The target is a bacterial lysine--tRNA ligase.

Target sequence: MELQFVESSMIQAFGYDEKTETLLVIFNSGKTYQYSEVPKETYEGLLASDSKGSYMRNFVIDCYPYVLMKKR

Starting nanobody, numbered sequentially along its chain: EVQLVESGGGVVQPGGSLRLSCAASGFTISGKGMYWYRQAAGIERELIASIYAGDRTYYADSVKGRFTISRDNSENTMYLQMNSLRAEDTGLYYCVKFTTTIDDSGDISEEEHWGQGTLVTVSS

Structure prediction before any mutation:
Amino acid sequence: MELQFVESSMIQAFGYDEKTETLLVIFNSGKTYQYSEVPKETYEGLLASDSKGSYMRNFVIDCYPYVLMKKR
Amino acid sequence: EVQLVESGGGVVQPGGSLRLSCAASGFTISGKGMYWYRQAAGIERELIASIYAGDRTYYADSVKGRFTISRDNSENTMYLQMNSLRAEDTGLYYCVKFTTTIDDSGDISEEEHWGQGTLVTVSS
Repeated sequence: MELQFVESSMIQAFGYDEKTETLLVIFNSGKTYQYSEVPKETYEGLLASDSKGSYMRNFVIDCYPYVLMKKR
Repeated sequence: EVQLVESGGGVVQPGGSLRLSCAASGFTISGKGMYWYRQAAGIERELIASIYAGDRTYYADSVKGRFTISRDNSENTMYLQMNSLRAEDTGLYYCVKFTTTIDDSGDISEEEHWGQGTLVTVSS
């Protein structure tokens, strides 16, 4: 999975694995969330969005199964 | 303010069916993860069904094939169709929403919103 590093008020980076439908998001807090069952279309929307934070709030956060990754 | 109100519980014979409803207010349920939990006497709360974006669903093994979670976005209401009910399905059924909040500092918190529960009794 290749990370995309961004300038955002909410997130530092995100990455997607199409084969496993897994979205990894590194928040500015330093916390890393792994979202499962994320369609490629949702990742492409995040990649293309003008506001990563707004997209995250509307289409990712609380929309998919997730785990908080143990690394900080 | 997020509020969840369950209804549809009652007394039913083994093999019977019930449909539970969860009316949501304070947020739009479309696209959001929502959950059904149950609690029988002397047992910890058990996650039995969940629904996510794209209406992808998951079930505990104990209810798979018998229960169906769904939602009606126009009514902002989630449902649990329970078929082939068994005595062990007796318990208090809750709908649940977890809300992740990220503040301006980037701090992440998670809040749990539970309904009051609706009682299901499967009597032999």

Every structure and binding effect described here is computed rather than measured.

## Step 1: F98Y+I108Y

Bearing F98Y+I108Y in CDR3, the binder is predicted to bind less strongly. Its residue 98 only grazes target Asp62, as either Phe or Tyr. Binder Ile108 rests against target Phe27, Lys31 and Tyr33, whereas the bulkier Tyr108 meets Tyr33 and Tyr66. That shift may be the cost, though the changes are not separated here. The starting sequence remains the working design.

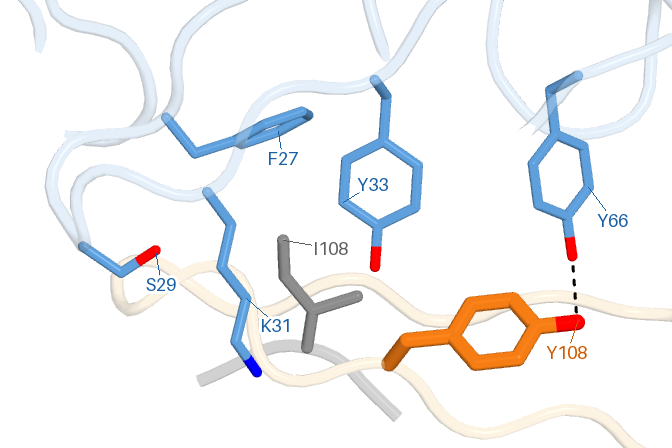
I108Y near target Phe27, Lys31, Tyr33 and Tyr66, with the old side chain gray, the new one orange and target residues blue. These views use one predicted model apiece and draw its polar contacts as dashes; the text follows the consensus of the predictions, so the two can differ.

## Step 2: K32H+I108L

Calculations indicate that K32H+I108L strongly disfavors complex formation, and the pair is dropped. In CDR1, Lys32 hydrogen-bonds to the backbone of target Arg57 and Ile61 and lies against Asp62 and Cys63. Histidine may be too short to do this, while leucine alters the branching at binder position 108. The variant cannot be placed reliably, so its contacts are unknown.

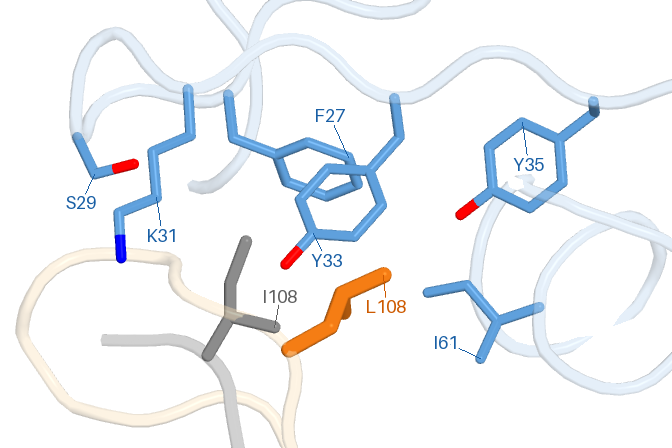
I108L with target Phe27, Lys31 and Tyr33.

## Step 3: K32H+F98R

K32H+F98R, within the binding loops, is predicted to disfavor binding and is set aside. It again removes the binder's Lys32, and adds a positive charge near target Asp62. No dependable model of the complex emerges. Suspicion falls on His32, shared with the previous variant, but neither step isolates it.

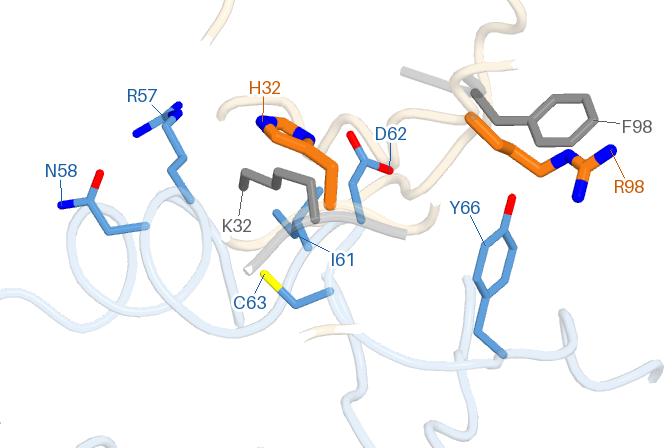
K32H+F98R laid onto the earlier design's pose, near target Arg57, Ile61, Asp62 and Cys63.

## Step 4: G106F+I108Y

The computed outcome for G106F+I108Y, compared with the working design, is a loss. In CDR3, Gly106 hardly reaches target Ser29, while Phe106 spreads over Ser9, Met10, Asn28 and Ser29. Binder Tyr108 keeps target Phe27 but gives up Lys31 and Tyr33. Whatever the added ring at 106 contributes, it does not rescue the pair.

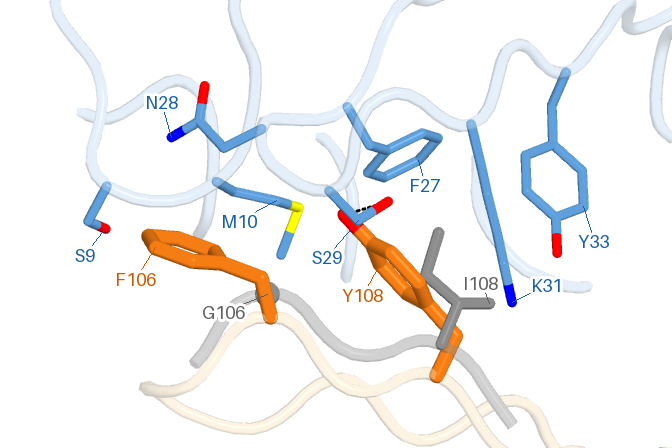
G106F+I108Y with target Ser9, Met10, Phe27, Asn28 and Ser29.

## Step 5: I108Y

The predicted outcome of I108Y alone is a loss of binding. Here Tyr108 contacts target Lys31, Tyr33 and Leu68 but leaves Phe27. In none of its models does tyrosine reproduce all of isoleucine's contacts, suggesting that this largely aromatic patch suits a compact aliphatic side chain. Ile108 stays.

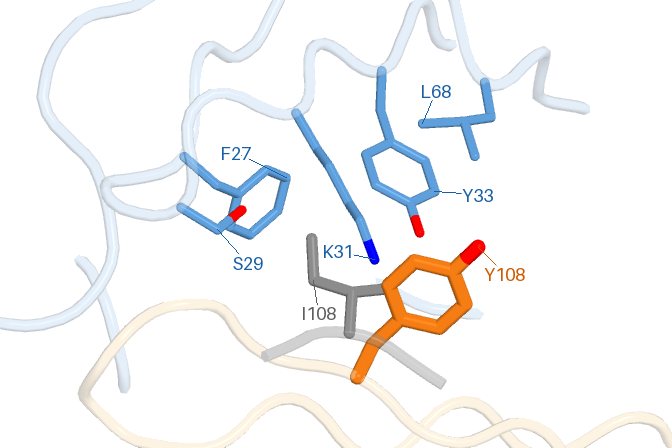
I108Y with target Phe27, Lys31, Tyr33 and Leu68.

## Step 6: G33W

With G33W in CDR1, the binder is expected to bind far less strongly. Gly33 forms a backbone-to-backbone hydrogen bond with target Asp62, a close approach that probably leaves no room for an indole ring. The variant has no trustworthy placement to confirm this, and glycine is retained.

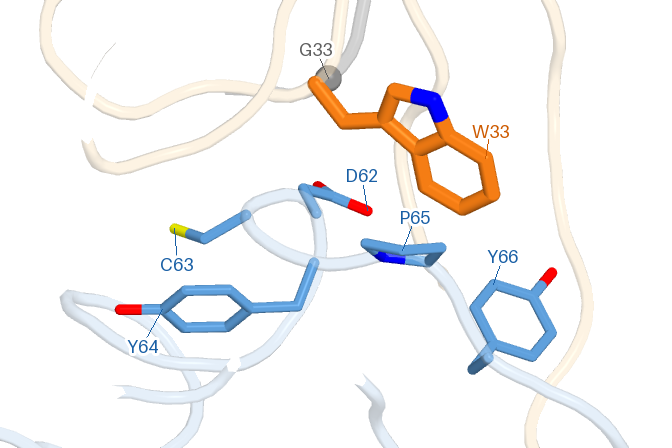
G33W with target Asp62, Cys63 and Tyr64.

## Step 7: I102L+D107R

Calculations indicate that I102L+D107R, in CDR3, favors complex formation. Leu102 keeps isoleucine's contacts with target Met10 and Phe27, adds Arg57 and Ile61, and hydrogen-bonds to Arg57 through its backbone. Binder Asp107 has no stable contact, and Arg107 only brushes target Ser29.

Nearby, binder Asp104 gains a salt bridge to target Arg57 and a backbone hydrogen bond to Ser9, and binder Gly106 bonds backbone to backbone with target Ser29. In exchange, binder Lys32 loses its bond to target Arg57, and binder Ile108 leaves target Lys31. The loop seems better seated overall, though neither change can take sole credit. Both enter the working design.

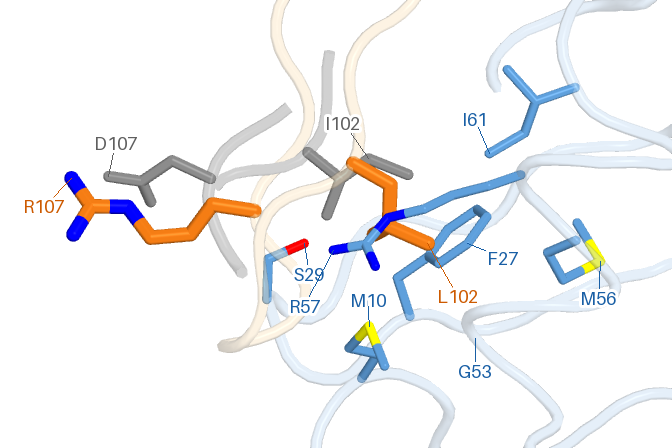
I102L+D107R with target Met10, Phe27, Ser29, Arg57 and Ile61.

## Step 8: A53L+T99K

A53L+T99K, spanning CDR2 and CDR3, is predicted to disfavor binding sharply and is discarded. Like alanine, Leu53 lies against target Cys63 and Tyr64 and shares a backbone hydrogen bond with Cys63. Binder residue 99 stays at the fringe of target Asp62. Only the contact between binder Lys32 and target Cys63 disappears, which hardly explains so large a drop.

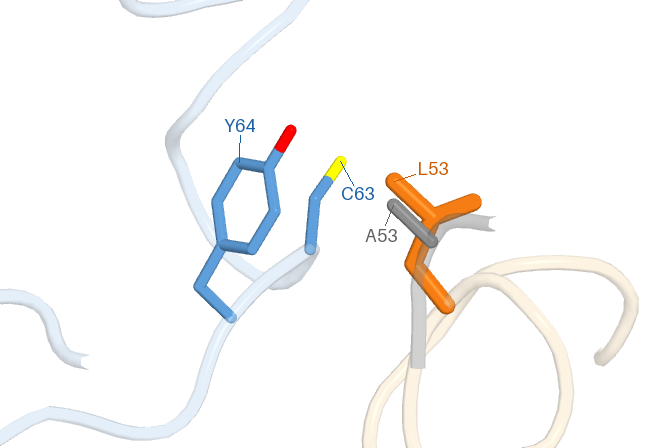
A53L with target Cys63 and Tyr64.

## Step 9: R56N+D103V

Against the working design, the modelled outcome for R56N+D103V is a large loss. In CDR2, Arg56 forms salt bridges with target Glu21 and Glu37, while the short, neutral Asn56 scarcely reaches Glu37. In CDR3, Val103 loses aspartate's faint contact with target Met10 and Arg57, and the bonds from binder Leu102 and Asp104 to the target vanish. Either loop could be responsible, and neither change is kept.

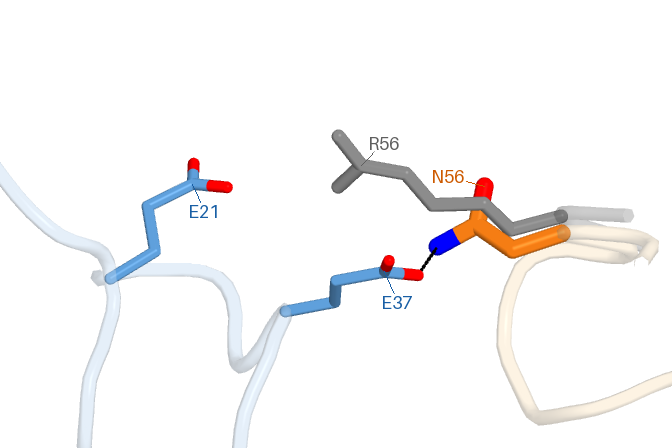
R56N with target Glu21 and Glu37.

## Step 10: Y58R

The outcome of Y58R is a predicted gain in binding. Tyr58, in CDR2, touches target Glu37 and Pro65 in the starting complex but has no steady partner in the working design. Arg58 forms a salt bridge with Glu37 and leans on Pro65. A long, positive side chain appears well matched to this acidic part of the target, and it is carried forward.

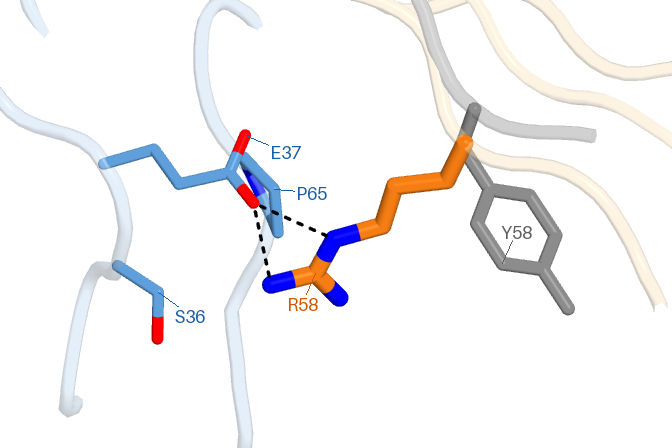
Y58R with target Ser36, Glu37 and Pro65.

## Step 11: Y52F+R56K

Bearing Y52F+R56K in CDR2, the binder has about the same predicted affinity. Phe52 preserves tyrosine's contacts with target Cys63, Tyr64 and Pro65, so the hydroxyl looks dispensable. Lys56 only skims target Glu21 and Glu37, losing arginine's salt bridge to the former and hydrogen bond to the latter's backbone. Retaining the positive charge may soften that loss. The working design is unchanged.

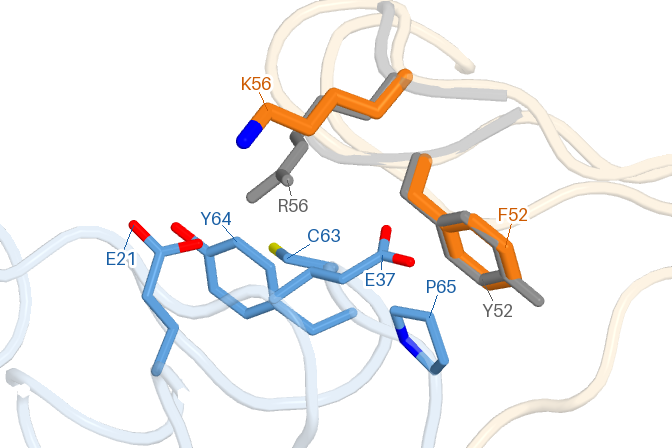
Y52F+R56K with target Glu21, Glu37, Cys63, Tyr64 and Pro65.

## Step 12: G33P+R56Q

Calculations indicate that G33P+R56Q greatly disfavors complex formation, so neither change is adopted. Proline constrains the backbone and removes its amide hydrogen where Gly33 bonds to target Asp62. Glutamine removes the charge facing target Glu21. Both explanations are tentative, because the variant's position on the target is uncertain.

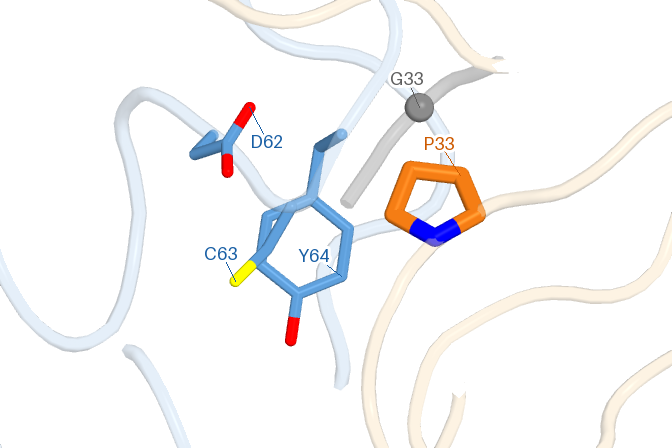
G33P with target Asp62, Cys63 and Tyr64.

## Step 13: T99Y+G106M

T99Y+G106M, within CDR3, is predicted to disfavor binding and is left out. Tyr99, like threonine, makes little contact with target Asp62. Met106 reaches target Ser9 and Met10 but forfeits glycine's hydrogen bonds to Ser29. Binder Leu102 and Asp104 also lose their bonds to the target, although binder Glu110 gains one to target Tyr66. Glycine may permit a loop shape that methionine resists.

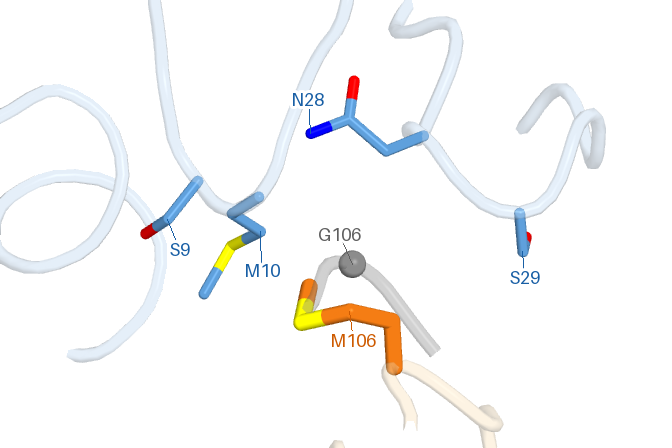
G106M with target Ser9, Met10, Asn28 and Ser29.

## Step 14: K32R+L102V

Relative to the working design, the computed outcome for K32R+L102V is a gain. By now, binder Lys32 merely rests against target Asp62 and Cys63. Arg32 keeps those contacts and restores hydrogen bonds to the backbone of target Arg57 and Ile61, plausibly through its longer reach.

The smaller Val102 holds on to target Met10 and Phe27 and its backbone bond to Arg57, but no longer nestles against Arg57 and Ile61. Binder Ile108 regains target Lys31, while binder Asp104 loses its bonds and Gly106 its link to the backbone of target Ser29. The changes are kept together, their separate contributions unknown.

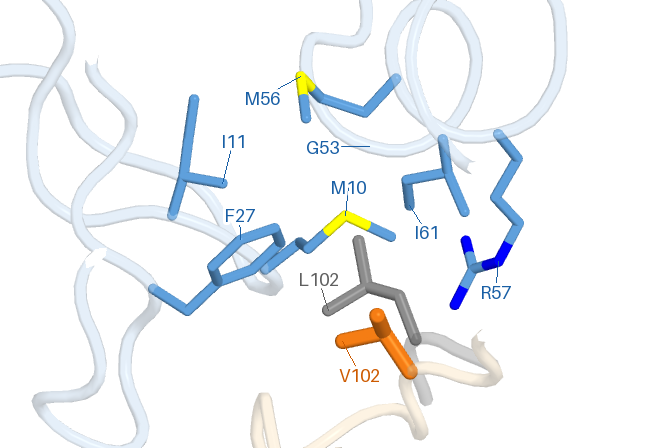
L102V with target Met10, Phe27, Arg57 and Ile61.

## Step 15: G31M

G31M brings no real change in predicted binding. In CDR1, Gly31 sits at the edge of target Asp62 and Cys63. Met31 reaches target Phe59, and binder Val102 picks up target Ile61. These added hydrophobic contacts bring no evident benefit, so Gly31 stays.

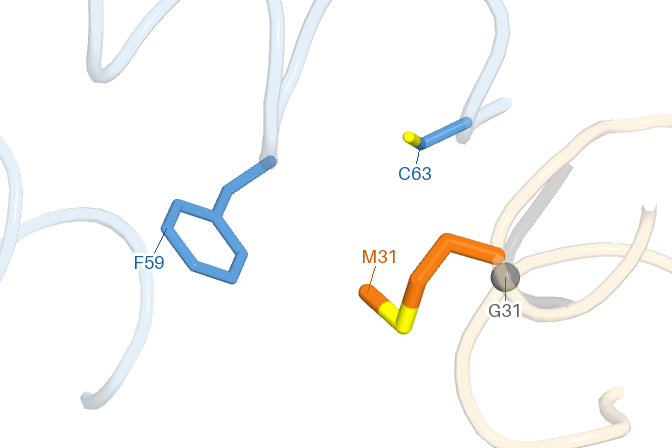
G31M with target Phe59 and Cys63.

## Step 16: R32P+G106L

Carrying R32P+G106L, the binder is expected to bind much less strongly. Pro32 loses arginine's hydrogen bonds to the target backbone and only grazes Asp62 and Cys63. Leu106 trades glycine's bond to target Ser29 for contact with Asn28. Binder Lys97 loses its salt bridge to target Asp62, while binder Glu110 gains a hydrogen bond to target Tyr66. A loosened grip around Asp62 is a plausible cause, and the pair is dropped.

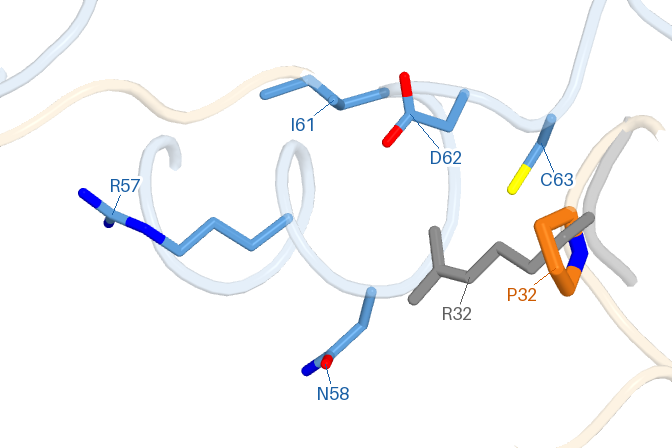
R32P with target Arg57, Ile61, Asp62 and Cys63.

## Step 17: Y52L

Calculations indicate that Y52L strongly disfavors complex formation. Leu52 retains target Tyr64 and Pro65 but exchanges Cys63 for Glu37. Its CDR2 neighbors Ala53, Arg56 and Arg58 lose their packing against target Cys63, Glu37 and Pro65, respectively. Since phenylalanine is tolerated in step 11, a flat aromatic ring probably helps seat this loop. Tyr52 stays.

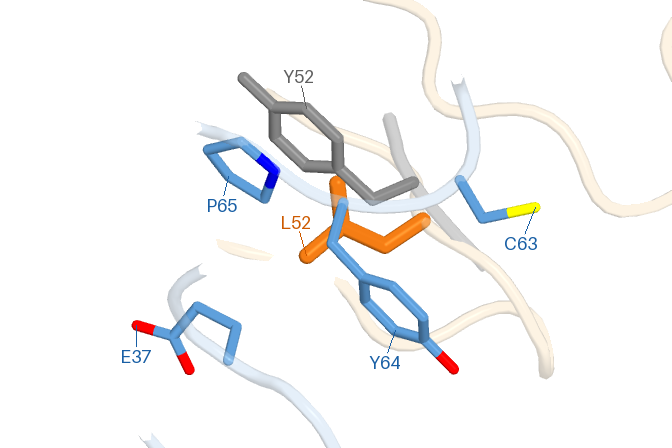
Y52L with target Glu37, Cys63, Tyr64 and Pro65.

## The resulting design

The best design combines K32R+Y58R+I102V+D107R. It is predicted to bind far better than the starting nanobody, and its interface is modelled with confidence.

Final sequence: EVQLVESGGGVVQPGGSLRLSCAASGFTISGRGMYWYRQAAGIERELIASIYAGDRTRYADSVKGRFTISRDNSENTMYLQMNSLRAEDTGLYYCVKFTTTVDDSGRISEEEHWGQGTLVTVSS

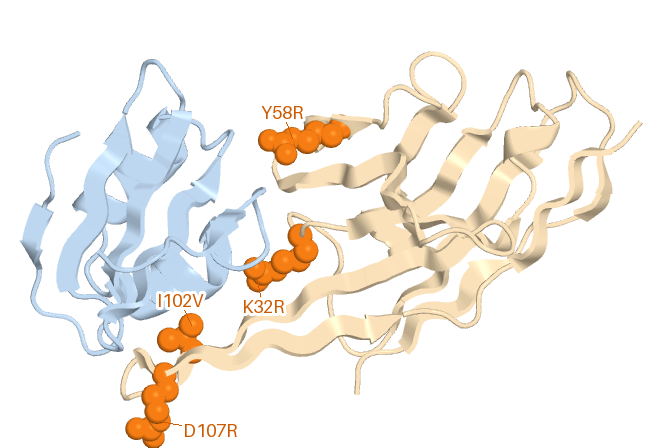
The whole final complex, with the target pale blue, the binder pale orange and the side chains that differ from the start as orange spheres.

## What this target wants

The predictions favor a binder that grips the target from Ile61 to Pro65. On the binder, that means a long hydrogen-bond donor such as arginine at 32, glycine at 33, an aromatic ring at 52 and probably a small residue at 53, with Lys97 and Thr100 engaging target Asp62. Positive side chains at binder positions 56 and 58 suit target Glu21 and Glu37. In CDR3, the models favor aliphatic residues at 102 and 108 against the patch around target Phe27, and glycine at 106 beside target Ser29.

The clearest changes to avoid are G33W, Y52L and I108Y, each predicted to weaken binding alone. Paired changes argue less directly against histidine or proline at 32, proline at 33, neutral residues at 56 and bulk at 106.